# Nanobody design against acyl carrier protein

The target was acyl carrier protein: MNNILESDVGKRVVAVISKKFNIKEEINGSANFINDFGADSIDVVELIMELEEEFGIEIPAEESEKILTADLAILYIQAHI

The starting nanobody, numbered sequentially along its chain, was: QVQLVESGGGLVQSGDSLRLSCTASGRLSDIYEVGWYRQAPGKRRELVADIDRDYTTYYADSVKGRFTISRDNTKDTVYLQMNSLKPEDTAVYYCNALSAKLFEEYWGKGTQVTVSS

All structures and binding effects described here were predicted by computer, and none is an experimental finding.

## The CDR loops, the target's N-terminus and the helix around L75

The first candidate changed Y to N at position 32 and F to H at position 103 of the starting design, its parent. Y32, in CDR1, had packed against target I4 and L75, while F103, in CDR3, lay against target K66, I67, L72, L75 and Y76. The modelled interaction got weaker, and no reliable pose emerged. Both substitutions offered polar groups to largely nonpolar surfaces, so either could have been responsible.

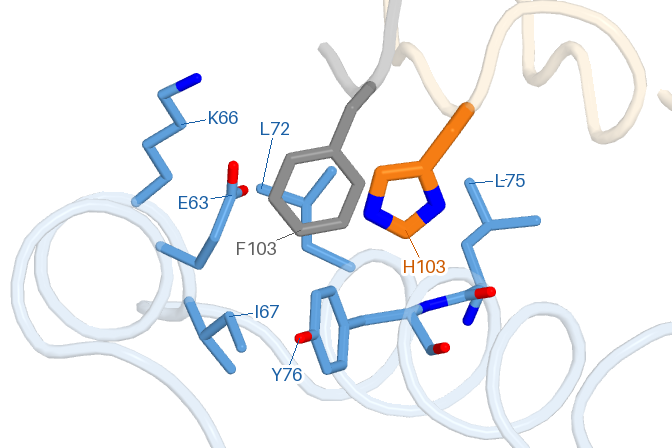
F to H at position 103 beside target K66, I67, L72, L75 and Y76, with the old side chain gray, the new one orange and target residues blue. Here and below, any dashes link polar atoms that lie close in one sampled model; the text counts only contacts that most of the models share.

Next came I to W at position 51, a CDR2 residue that only grazed target N3. The modelled interaction became much weaker, leaving the binder's placement uncertain. So marginal a contact could not explain this. The isoleucine here usually points into a nanobody's core, where tryptophan may have disturbed the loop's support.

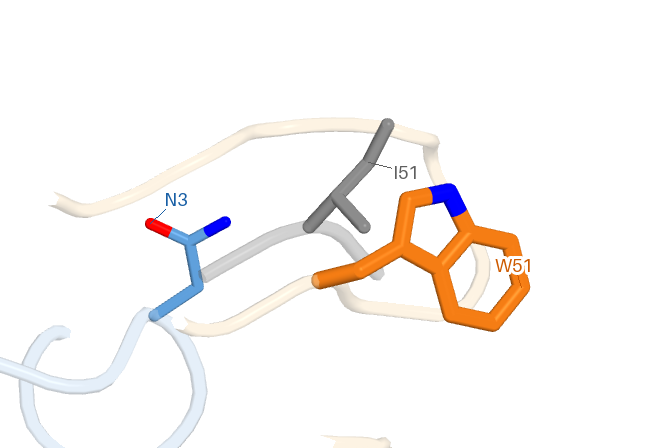
I to W at position 51, near target N3.

Also in CDR2, a candidate combined T to P at position 57 with Y to G at position 58. T57 had brushed target N3, and Y58 had rested on target N2. This pair weakened the modelled interaction and gave no dependable pose. Glycine removed the ring covering N2, and proline may have distorted the backbone, but the effects could not be separated.

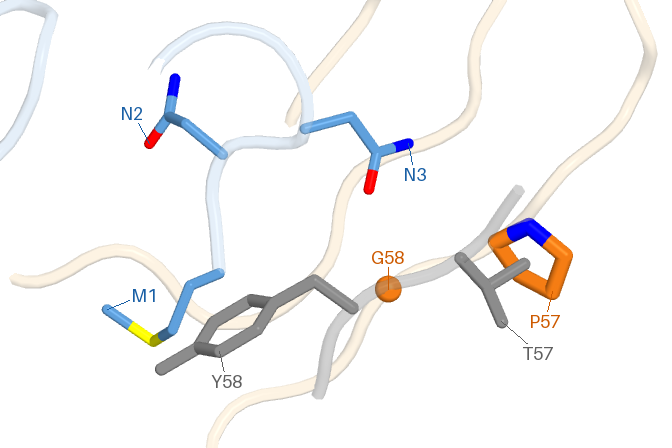
T to P at position 57 and Y to G at position 58, with target M1, N2 and N3.

E to V at position 33 was then paired with F to W at position 103. E33 had packed on target M1 and N3 and hydrogen-bonded to the backbone of target N3 and I4, while F103 occupied the patch around target L72. The result was a far weaker modelled interaction, with no convincing placement. Valine could not make those hydrogen bonds, and tryptophan may have been too large for the patch.

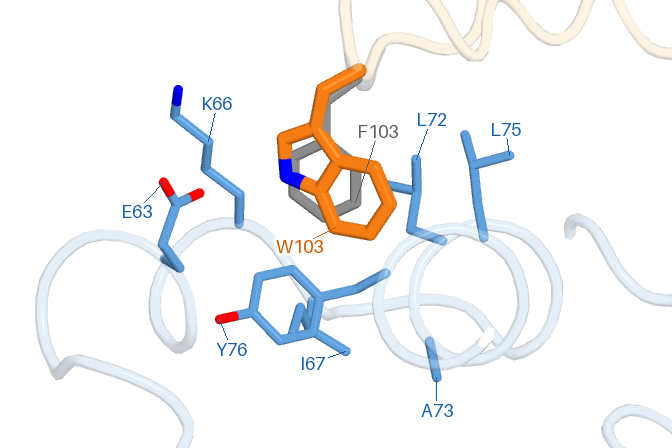
F to W at position 103, among target K66, I67, L72, L75 and Y76.

Another candidate took Y to H at position 32 and F to G at position 103, replacing two rings that both touched target L75. The modelled interaction weakened sharply, and the pose was unresolved. Glycine left nothing to cover the nonpolar patch, a plausible cause, although the histidine may have contributed.

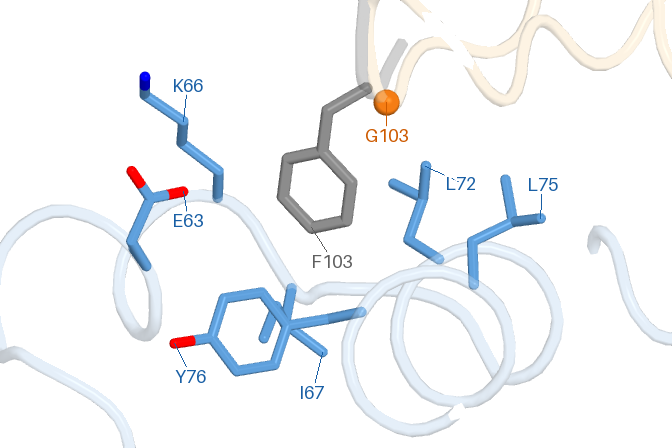
F to G at position 103, with target K66, I67, L72, L75 and Y76.

In CDR3, L to I at position 98 accompanied A to F at position 100. L98 had reached target M1, I4, D71 and L75, and A100 had sat against target L75. A much weaker modelled interaction followed, without a trustworthy pose. Isoleucine branches nearer the backbone than leucine, and phenylalanine needs far more room than alanine, so either might have spoiled a close fit.

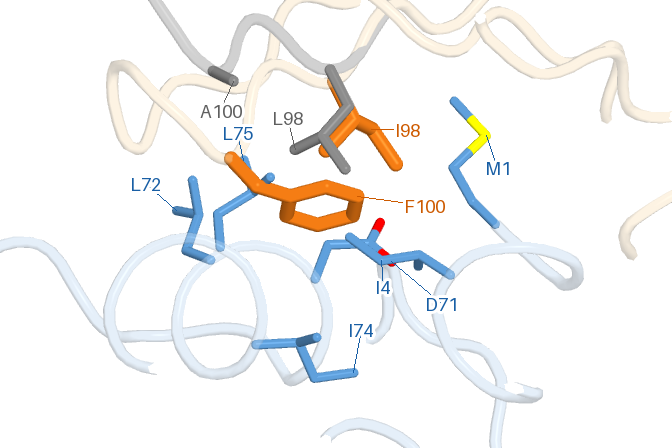
L to I at position 98 and A to F at position 100, overlaid on the parent's pose near target M1, I4, D71 and L75.

The next candidate carried D to Y at position 50 and T to D at position 56. D50 had packed on target N2 and hydrogen-bonded to its backbone and to target N3, which the backbone of T56 also bonded. The modelled interaction came out weaker, and no placement was reliable. A bulky ring in place of aspartate could have disrupted this polar network, though the charge added at 56 was not ruled out.

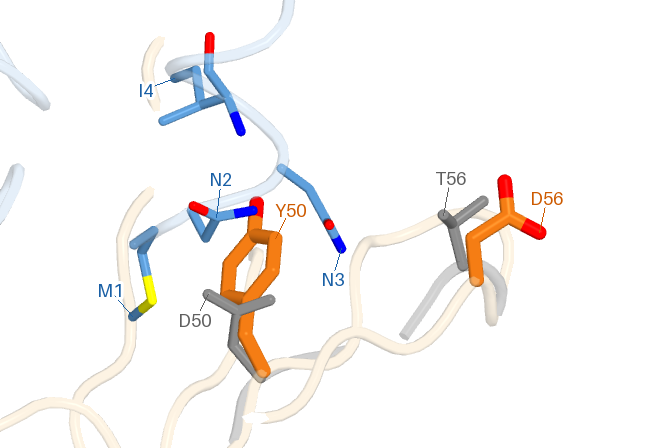
D to Y at position 50 and T to D at position 56, overlaid on the parent's pose beside target M1, N2, N3 and I4.

E to A at position 33 was tried with F to L at position 103. In the parent, E33 bonded to the target's N-terminal backbone, and F103 covered the patch from target K66 to Y76. The modelled interaction got stronger, and this candidate became the parent.

A33 touched only target M1. L103 kept target K66, I67, L72 and Y76, gave up L75 and reached E63. The backbone of binder L102 gained a hydrogen bond to target K66. Binder D50 lost its packing on target N2 and its bond to N3, and binder E105 came away from target D71.

The hydrogen bonds of E33 were evidently dispensable. Removing a charge from the interface may have helped, or leucine may have fitted the patch better, but neither substitution was tested alone.

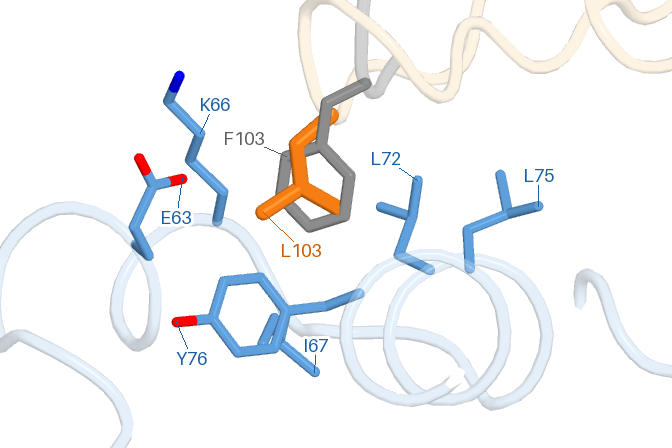
F to L at position 103, surrounded by target E63, K66, I67, L72, L75 and Y76.

## CDR3 and its neighbors around target L72

On the new parent, a single substitution changed E to A at position 104, where the glutamate had made only glancing contact with target L72. This strengthened the modelled interaction and was carried forward. Alanine was just as peripheral, while binder E105 regained its packing on target D71 and binder L102 lost its bond to target K66. The contacts offered no clear explanation, but shedding a negative charge may have suited this acidic target.

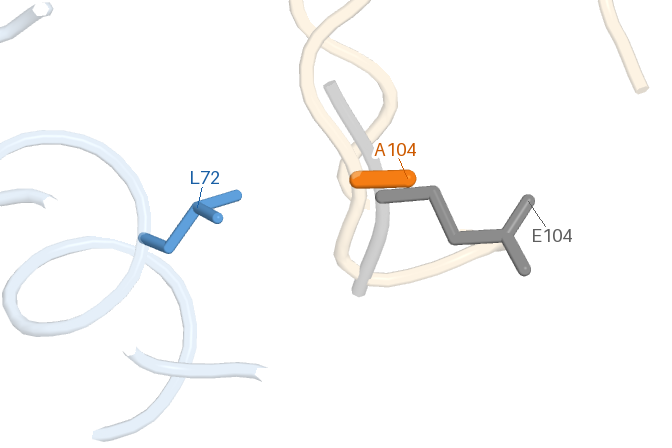
E to A at position 104, next to target L72.

L to Y at position 98 was then combined with A to W at position 104. L98 now packed on target M1, D71, L72 and L75, and A104 skimmed target L72. The modelled interaction was far weaker, with no credible pose. Crowding seemed likeliest at the closely surrounded position 98, but either large ring could have caused it.

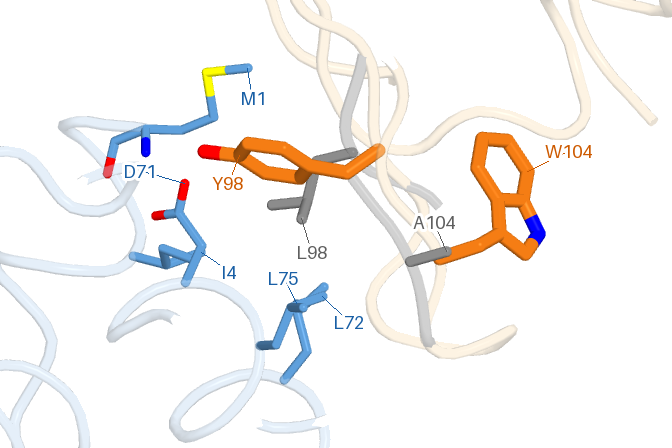
L to Y at position 98 and A to W at position 104, overlaid on the parent's pose near target M1, D71, L72 and L75.

A to V at position 100 was tested alone, at a site where alanine now made only light contact with target L75. It made the modelled interaction much weaker. Valine did pack on L75, and binder L103 settled against target I67, but binder Y37 lost its hydrogen bond to target S30. The extra bulk may have shifted the loop or the whole binder, which would also fit the earlier phenylalanine result. Closer local packing was no guarantee of a better design.

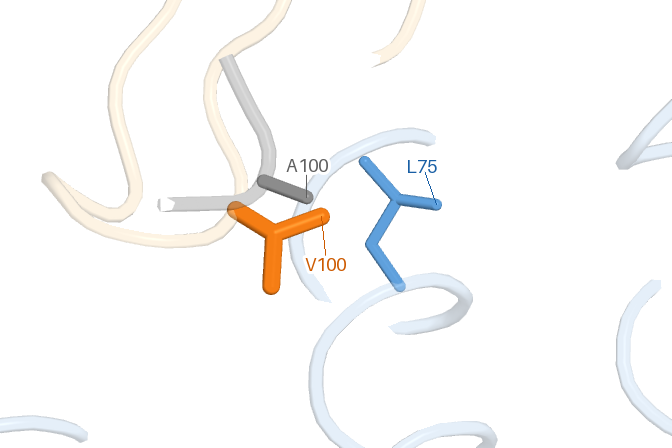
A to V at position 100, facing target L75.

The following candidate joined D to S at position 50 with L to I at position 98. Both old residues had touched target M1. D50 also bonded to the backbone of target N2, and L98 extended to target D71, L72 and L75. The modelled interaction weakened greatly, and the binder could not be placed with confidence. Serine may have been too short for the bond, or isoleucine the wrong shape, and their shares remained unknown.

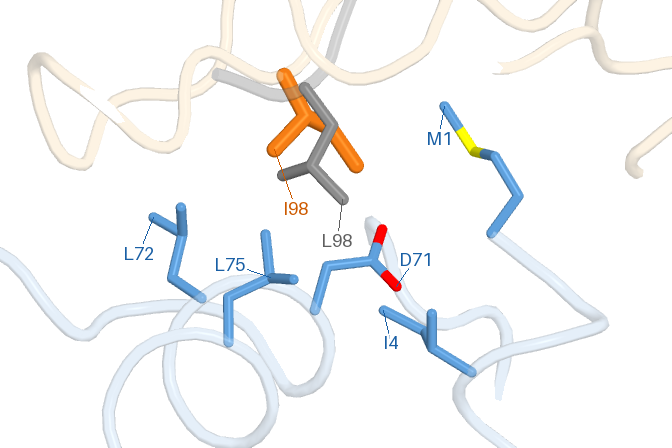
L to I at position 98, with target M1, I4, D71, L72 and L75.

## The rim of the interface

Y to R at position 32 went in with Y to F at position 58. The first tyrosine had covered target I4 and L75, and the second target N2. The modelled interaction was essentially unchanged, so the parent stayed. R32 preserved the packing and added a hydrogen bond to target Q78, while F58 still rested on N2. Arginine's long stem apparently stood in for the ring, and the hydroxyl at 58 seemed unnecessary.

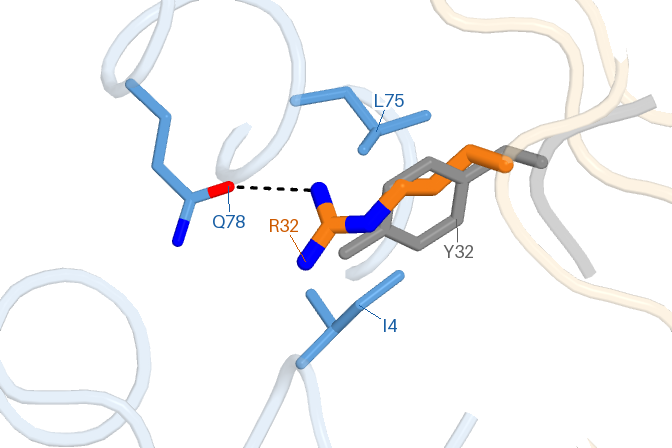
Y to R at position 32, beside target I4, L75 and Q78.

A further candidate changed L to P at position 102 and E to D at position 105. L102 had scarcely touched target K66. E105 had packed on target S30 and D71 and hydrogen-bonded to T69, with its negative charge close to that of D71. The modelled interaction grew stronger, making this the parent.

P102 had no steady contact, and D105 only brushed target T69 and L72. Framework residue R45 gained hydrogen bonds to the side chain and backbone of target S30, while binder Y37 lost its bond there. Binder L103 packed on target I67 and left E63. The shorter acid may have eased repulsion from D71, and proline may have steadied the loop, but neither could be credited separately.

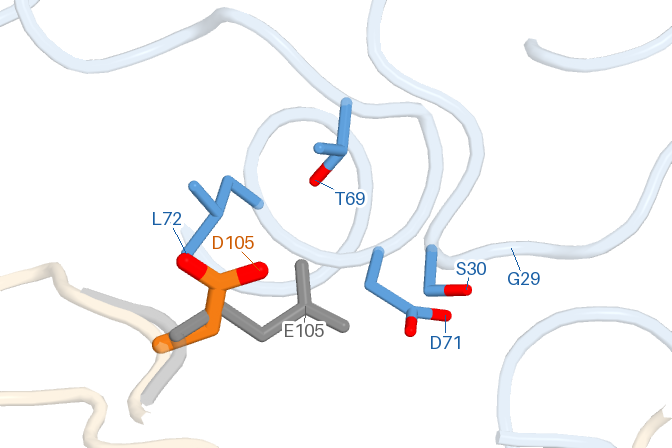
E to D at position 105, near target S30, T69, D71 and L72.

S to I at position 99 was paired with A to L at position 100, replacing small residues that each grazed target L75. The modelled interaction turned far weaker, and no firm pose was found. This agreed with the other enlargements at 100, although isoleucine at 99 could have added to the loss.

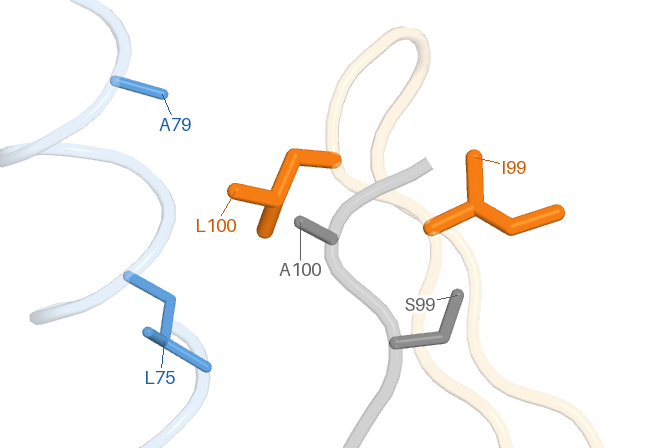
S to I at position 99 and A to L at position 100, with target L75 and A79.

T to V at position 56 altered a residue that by now made only slight contact with target N3. The modelled interaction held about level, and the parent was retained. Valine, similar in shape, grazed N3 in the same way, suggesting that the threonine hydroxyl contributed little.

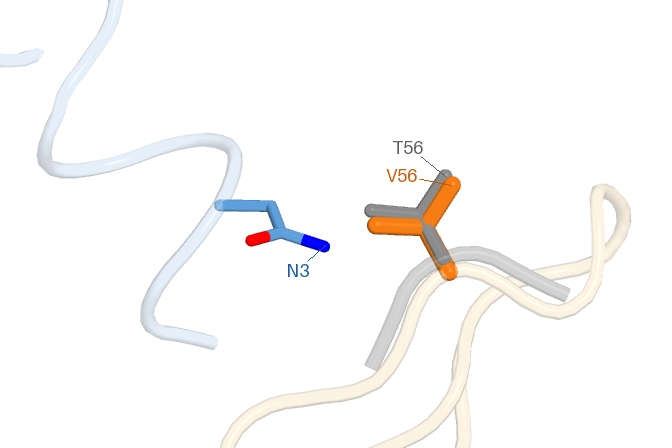
T to V at position 56, near target N3.

## The interface as a whole

The best design carried A33, P102, L103, A104 and D105. Its modelled interaction was far stronger than that of the starting design, and its interface was predicted with confidence.

Its sequence was: QVQLVESGGGLVQSGDSLRLSCTASGRLSDIYAVGWYRQAPGKRRELVADIDRDYTTYYADSVKGRFTISRDNTKDTVYLQMNSLKPEDTAVYYCNALSAKPLADYWGKGTQVTVSS

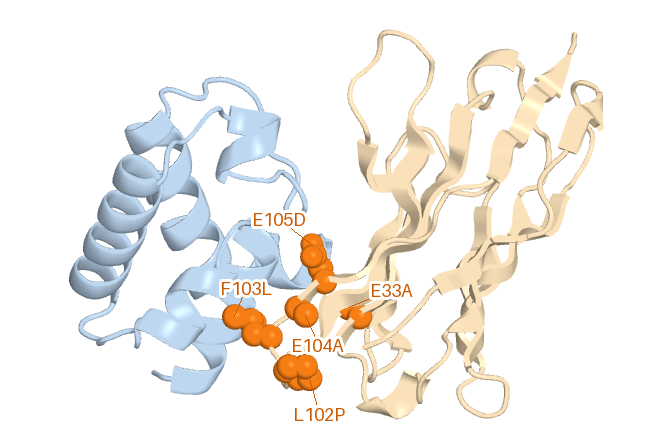
The final complex, with the target pale blue, the binder pale orange and side chains that differ from the start shown as orange spheres.

The predictions favored medium-sized nonpolar side chains against the target's hydrophobic surface. Binder L98 bridged target M1, D71, L72 and L75, and L103 covered target K66, I67, L72 and Y76. Every candidate that replaced L98 was predicted to bind much more weakly, although each carried a second substitution. Position 32 appeared to need enough reach to cover target I4 and L75, which tyrosine and arginine both supplied.

At the target's N-terminus, the favored design set A33, D50 and N96 against M1, and L47 and an aromatic ring at 58 against N2. Binder D50 bonded to the backbone of target N2, and D52 to target N3. The framework also took part: R44 formed a salt bridge with target E25, R45 bonded to target N28 and S30, and Y37 and W107 packed on the same loop.

The predictions also favored less acidic bulk toward the target, with alanine at 104 and, less certainly, alanine at 33 and aspartate at 105. They argued most clearly against enlarging A100 or putting tryptophan at 51 and, from paired substitutions only, against replacing D50 or putting glycine, histidine or tryptophan at 103.